User: A lone tyrosine sits among small and greasy residues at the helical site on my target, a YlbF family regulator from the Terrabacteria group, possibly just one domain of it. The binder is a nanobody.

Target: MSIEDYSTELIKTAKELKELAFEYKKARADYSQALNGLITLIHKASLAGDKASFDNKIPKLLETQFKDEAAMLIKQFHGSQALYKGLEEVLKAYQAHISGIQSVIKYNLSGEIAEATKHKYGGN

Starting nanobody: EVQLVESGGGQVETGGSLRLSCQASGSIFSLYLMAWFRQRPGKEREFVATISRSSSVITYGSSVKGRFTISRDNAKSTVYLQMNSLKPEDTAVYYCYALRGRSTSWGQGTQVTVSS

Predicted starting complex, target first:
């Protein structure tokens, strides 16, 4: 793979990274929106004083008059969490790939300098 | 908008193998990052694998790394998930996912069941 090929791959990877980062931020926002909605329903259902944890209070909402709204928010809460957690791992892989490409470009530039020096001093 | 249809699910014994396919239509497949997610019984949906547009960046969830292989065939507009050394905990509905720009799409899922 040439330096030009590595540079092209860098640009493509950076563009995909931007698209993934947008989806990550959207998933984080959807998660926060669902979280706030579920907290609101917990208070409306008078479950705030319940000693159960947040995670154990959520399914109790399905046994209240808020069951339809709760089901929607629970789906959004867990779905967005799964997506943003998955995208975190993908973003890390893209950053590592970019760093790897940059290192290869730097190494090839150093090799070109060494080759030029070899020719100047009768190298082999 | 791209439409995604998964296939290849079924029942298999522990230690067995399956190959899932996800066929894309309605858009230019080569422009999409593709991924697999799964939802195990009683669990939340979880990340399984991704493959970049050029296949240059491939990522796996820790529970499947070394056993599953994601690949794509742009000529057939298809992404694959080769699942080897299957375990009962791999029992799940597997979902295909596509991303391009701000456009995302999910398949309807295919069931994989791994028996003891």
């Amino acid at each position: 793979m040439s330096i030009e090929d590595y540079s092209t791959e860098l640009i493509k990877t950076a563009k995909e990274l931007k698209e993934l980062a947008f989806e990550y931020k959207k998933a984080r926002a959807d998660y926060s929106q669902a979280l706030n909605g579920l907290i609101t329903l917990i208070h409306k259902a008078s479950l705030a004083g319940d000693k159960a944890s947040f995670d154990n209070k959520i399914p109790k909402l399905l046994e209240t008059q808020f069951k339809d709204e709760a089901a929607m928010l629970i789906k959004q809460f867990h779905g967005s969490q799964a997506l943003y957690k998955g995208l975190e791992e993908v973003l890390k892989a893209y950053q590592a790939h970019i760093s790897g490409i940059q290192s290869v470009i730097k190494y090839n530039l150093s090799g070109e300098i060494a080759e030029a020096t070899k020719h100047k001093y009768g190298g082999n | 908008e791209v439409q995604l249809v998964e296939s290849g699910g079924g029942q298999v014994e522990t230690g067995g193998s399956l190959r899932l396919s996800c066929q894309a239509s309605g858009s230019i497949f080569s422009l999409y990052l593709m991924a697999w997610f799964r939802q195990r019984p009683g669990k939340e949906r979880e990340f399984v694998a991704t493959i970049s547009r050029s296949s240059s960046v491939i990522t796996y969830g820790s529970s499947v790394k070394g056993r599953f292989t994601i690949s794509r065939d742009n000529a057939k507009s298809t992404v694959y998930l080769q699942m080897n050394s299957l375990k009962p905990e791999d029992t799940a509905v597997y979902y295909c996912y596509a991303l391009r720009g701000r456009s995302t799409s999910w398949g309807q899922g295919t069931q994989v069941t791994v028996s003891s």

How do they meet?

Model: All the complexes here are models, so structures and binding outcomes alike are predictions, not measurements. Numbering runs sequentially along each chain, without an antibody scheme.

That tyrosine is the target's Y94, part of a largely nonpolar surface with L20, L83, V90 and A93. The site also carries the acidic E9, E16, E19 and E23. The nanobody meets it with all three CDR loops and with framework residues such as F37 and F47.

User: Suppose the mutation T59->V is present in the first round. Does the nanobody become a poorer binder?

Model: No, it is predicted to be about as good as before. In CDR2, T59 rests against the target's A93, while valine only grazes E89, V90 and A93. The two side chains are similar in size, and the hydroxyl seems to matter little. The starting design stays.

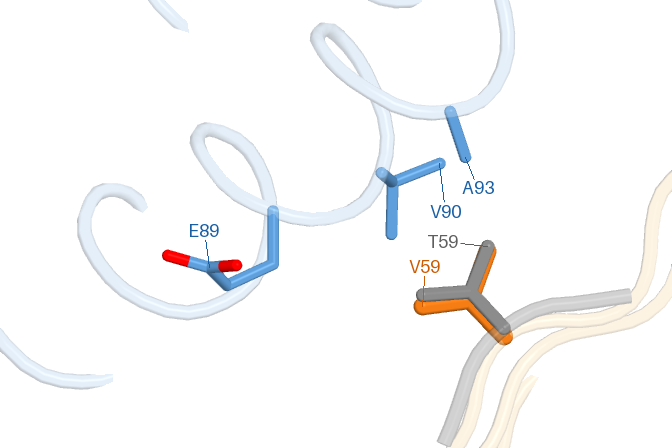
T59->V beside the target's E89, V90 and A93, with the old side chain gray, the new one orange and target residues blue. These views use one predicted model apiece and draw its polar contacts as dashes; only those that persist from model to model count as bonds in the text.

User: Is the R53->D variant worse at binding than the starting design?

Model: Yes, it is predicted to be worse. R53, in CDR2, lies against the target's E16 and forms a salt bridge with E19. Aspartate pairs with the target's K12 instead, but puts a negative charge near E16. That repulsion and the lost bridge probably outweigh the new pairing, and arginine stays.

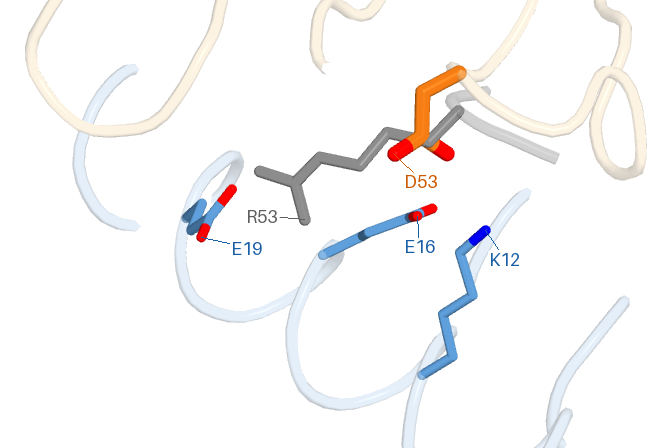
R53->D with the target's K12, E16 and E19.

User: Does V57->F help or hurt?

Model: It helps, in the prediction. This CDR2 position touches the target's A93, Y94 and H97 with either residue, but a phenyl ring plausibly covers them more fully than valine can. The binder's L33 also gains contact with E16, and its W106 with L83. The F57 variant becomes the best design so far, and the next mutation is made on it.

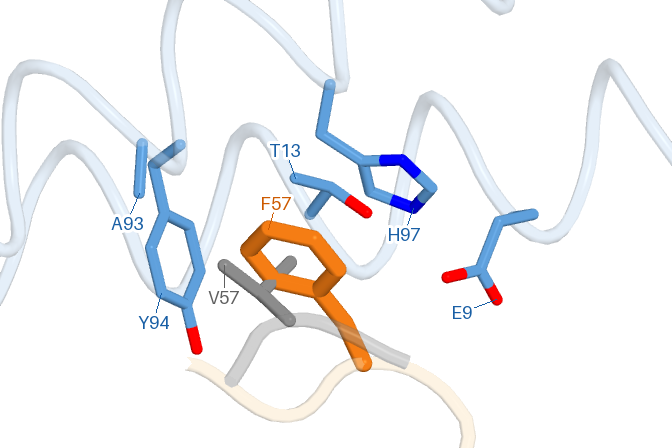
V57->F with the target's E9, T13, A93, Y94 and H97.

User: Quick sanity check on R53->S: gain, loss, or wash?

Model: A predicted loss. In the F57 design, R53 bridges to both E16 and E19 of the target, leans on E16 and makes a backbone hydrogen bond to it. Serine keeps the backbone bond and hydrogen-bonds to E16 through its side chain. Short and neutral, it apparently cannot replace the salt bridges, so it is dropped.

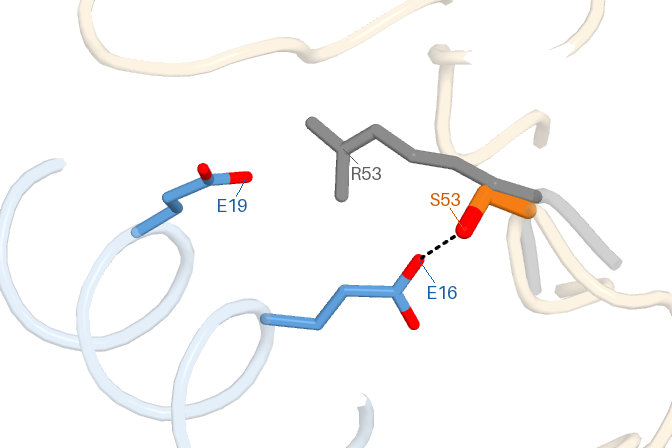
R53->S with the target's E16 and E19.

User: Suppose the nanobody carries L99->R. Would binding weaken?

Model: Yes, the prediction is far poorer. L99, in CDR3, nestles against the target's E19, L20 and E23. With arginine the model cannot place the binder reliably, so there are no new contacts to read. The glutamates might seem inviting, but a long, charged side chain may fit badly over L20. Leucine stays.

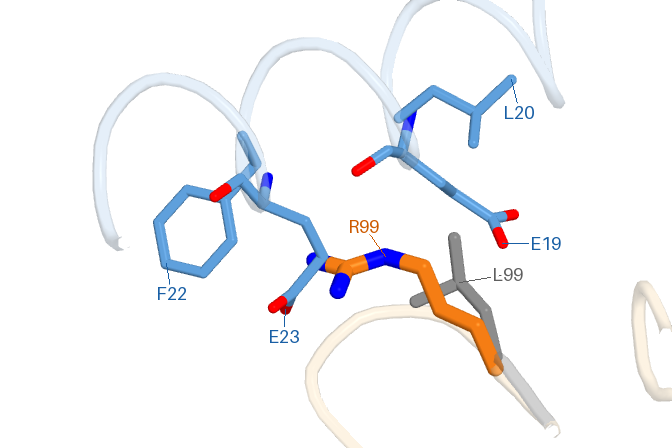
L99->R, with the variant laid onto the earlier design's pose, beside the target's E19, L20, F22 and E23.

User: Does the R53->K variant bind worse than the best design so far?

Model: Yes, worse by prediction. Lysine keeps the backbone bond and side-chain contact with the target's E16, along with the salt bridge to E19, but loses the bridge to E16. Arginine's broad guanidinium group may span the glutamates better in this design, and it is retained.

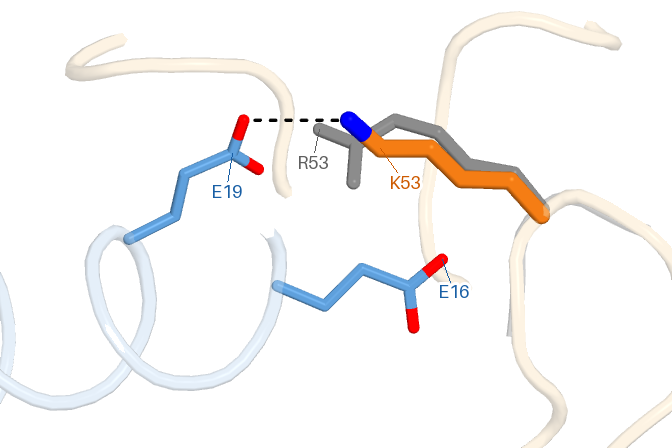
R53->K with the target's E16 and E19.

User: Is G101->K a help or a hindrance?

Model: Neither, as modelled. G101 in CDR3 hydrogen-bonds to the target's E19 through its backbone, and lysine does the same. The added charge finds no steady partner, which may explain the lack of change. The mutation is not kept.

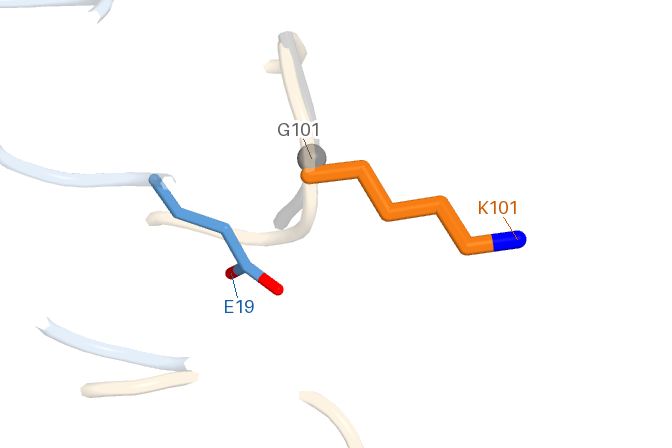
G101->K with the target's E19.

User: And R100->N: gain, loss, or wash?

Model: A predicted wash. R100 in CDR3 only brushes the target's E19, as does asparagine. This arginine forms no salt bridge with the target, so removing its charge seems to cost little. The best design so far is unchanged.

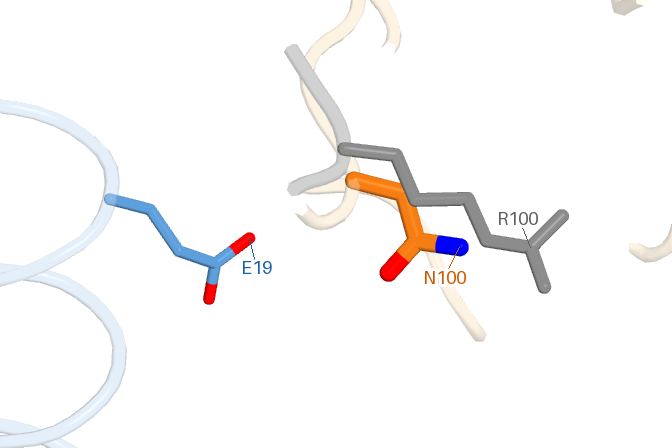
R100->N with the target's E19.

User: Suppose R53->P is present. Is the nanobody a poorer binder?

Model: Yes, a much poorer one in the model. Proline still touches the target's E16, but the salt bridges and backbone hydrogen bond disappear. It has neither a charge nor a backbone NH, and may also constrain the loop. A new salt bridge from the binder's E44 to the target's K85 does not rescue the variant, which is set aside.

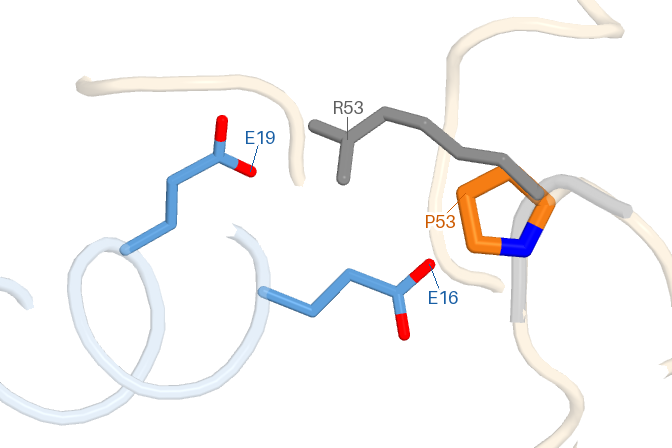
R53->P with the target's E16 and E19.

User: Is the R100->K variant worse than the best design so far?

Model: No, their predicted binding is comparable. Like arginine, lysine makes only glancing contact with the target's E19. The binder's E44 picks up contact with A82, to no clear benefit. Position 100 looks peripheral, and R100 stays.

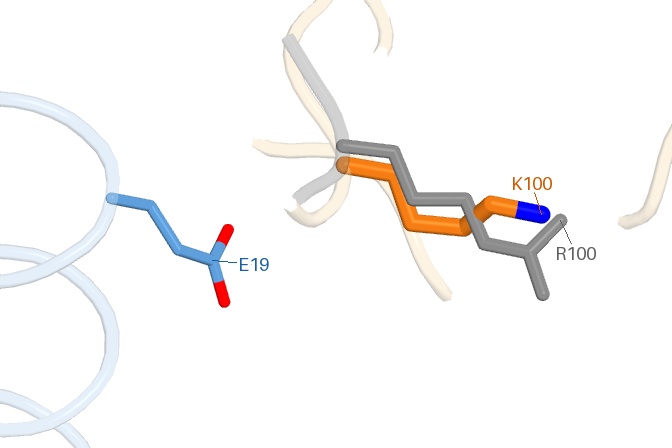
R100->K with the target's E19.

User: Does R53->Y help or hurt?

Model: It hurts predicted binding badly. Tyrosine keeps the backbone bond and close contact with the target's E16 but forms no salt bridge. Elsewhere the binder's Y97 gains contact with L83, while L33 loses E16 and G101 loses its bond to E19. The bulky neutral ring seems both to forfeit the charge pairing and to unsettle its surroundings, so arginine remains.

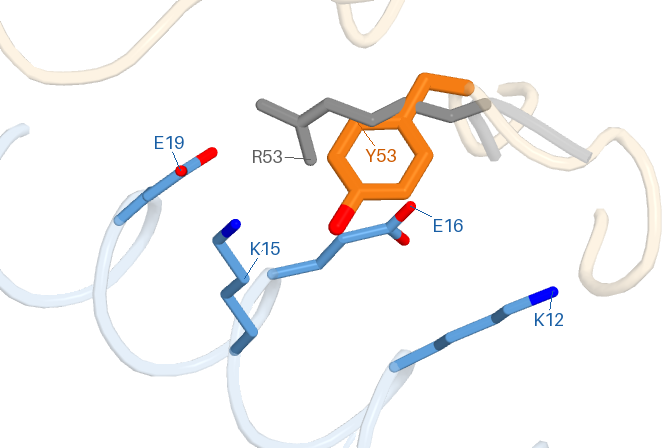
R53->Y with the target's K12, K15, E16 and E19.

User: Quick check on T50->F: gain, loss, or wash?

Model: A predicted gain. T50 in CDR2 touches only the target's V90, whereas phenylalanine reaches L20, V90 and Y94, probably filling nonpolar space that threonine leaves open.

The surrounding contacts shift too. The binder's S54 and S56 gain hydrogen bonds to K12, and Y97 settles against L83. R53 gives up its backbone bond and packing with E16 while keeping its salt bridges, and L99 loses touch with E19. The design with F50 and F57 is now the best design so far.

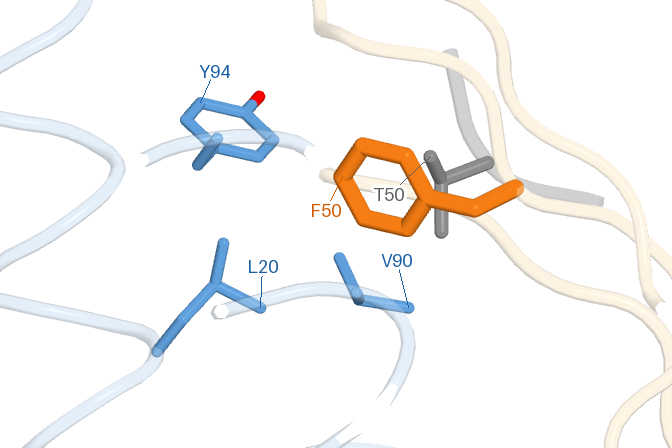
T50->F with the target's L20, V90 and Y94.

User: Suppose R53->K is made on this new background. Does binding suffer?

Model: No, here it is predicted to be about as good as before. Arginine bridges to the target's E16 and E19, while lysine bridges to E19 and rests against E16. The same lost bridge accompanied a setback in the earlier round, so these contacts do not explain the difference. Perhaps F50 makes the interface less dependent on this position. R53 is kept.

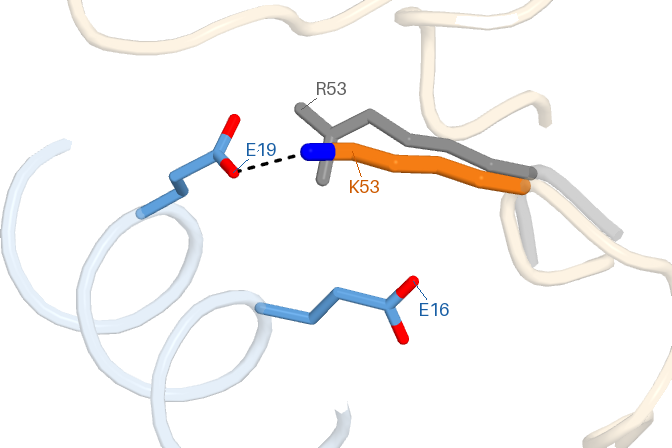
R53->K in the F50 design, with the target's E16 and E19.

User: Is the Y97->G variant worse at binding than the best design so far?

Model: Yes, far worse in the prediction. Y97 in CDR3 covers the target's L83, and glycine makes no lasting contact. The binder's L99 also loses L20, G101 loses its bond to E19, and T104 trades packing against E23 for a hydrogen bond. This suggests the ring supports the loop as well as covering L83. Tyrosine stays.

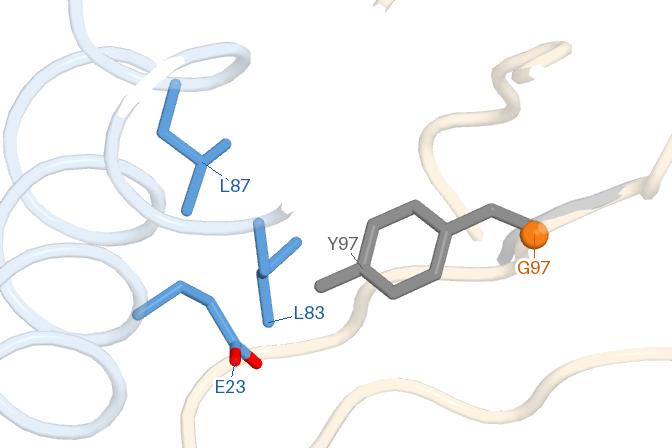
Y97->G with the target's E23, L83 and L87.

User: Does T104->K help or hurt?

Model: Neither, by prediction. T104 in CDR3 lies against the target's E23. Lysine keeps that contact, reaches L83 and adds a salt bridge with E23. The richer contacts bring no clear gain, possibly because desolvating and ordering a flexible lysine offsets them. The mutation is not carried forward.

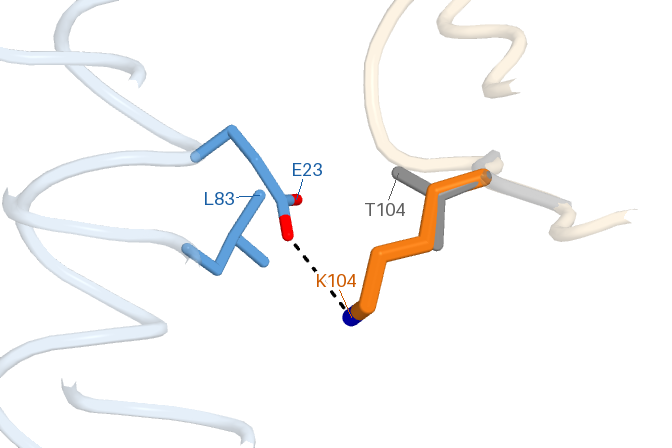
T104->K with the target's E23 and L83.

User: What about L99->N: gain, loss, or wash?

Model: A predicted loss. Leucine contacts the target's L20 and E23, and asparagine holds on to L20 alone. The binder's S56 also loses its hydrogen bond to K12, and G101 its bond to E19. Taken with the arginine result, this suggests the spot favors a nonpolar side chain. L99 stays.

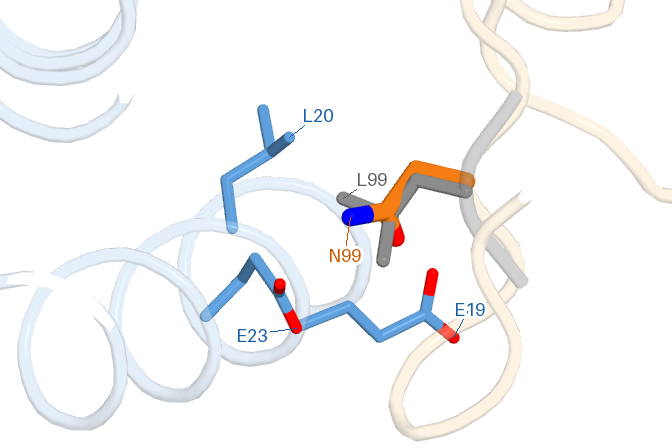
L99->N with the target's E19, L20 and E23.

User: So which design comes out best overall?

Model: The one carrying V57->F and T50->F. Its predicted binding is far better than that of the starting nanobody, and its interface is modelled with confidence.

Final nanobody: EVQLVESGGGQVETGGSLRLSCQASGSIFSLYLMAWFRQRPGKEREFVAFISRSSSFITYGSSVKGRFTISRDNAKSTVYLQMNSLKPEDTAVYYCYALRGRSTSWGQGTQVTVSS

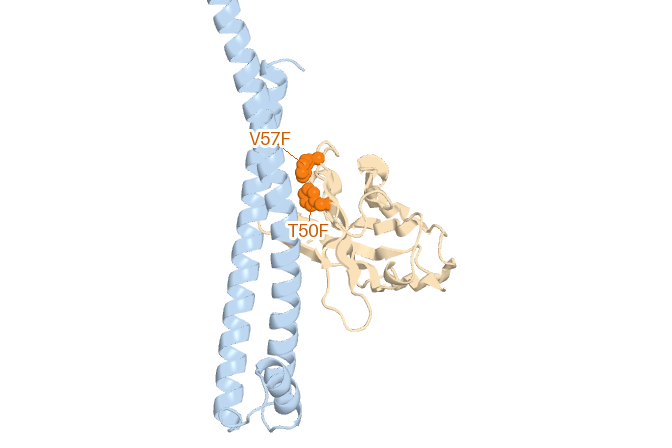
The whole final complex, with the target pale blue, the binder pale orange and side chains that differ from the start as orange spheres.

User: What does this target want from a binder?

Model: The predictions favor aromatic coverage around the target's Y94, with the binder's F50 against L20, V90 and Y94, and F57 against A93, Y94 and H97. In CDR3 they favor the ring of Y97 over L83 and the nonpolar L99 against L20 and E23. The binder's L33, F37 and F47 extend this surface, though no round tests them.

Facing the target's E16 and E19, they favor a long, positive side chain at binder position 53. Arginine is the safer choice, since lysine matches it only in the design with F50. The binder's S54 and S56 supply hydrogen bonds near the target's K12, and positions 59, 100, 101 and 104 tolerate the mutations tried without improving.

The predictions argue against acidic or neutral replacements at 53, especially proline or tyrosine, against arginine or asparagine at 99, and against stripping the side chain from 97. Extra positive charge near the glutamates brings no predicted benefit where it is tried, while the gains come from larger nonpolar side chains on the target's nonpolar surface.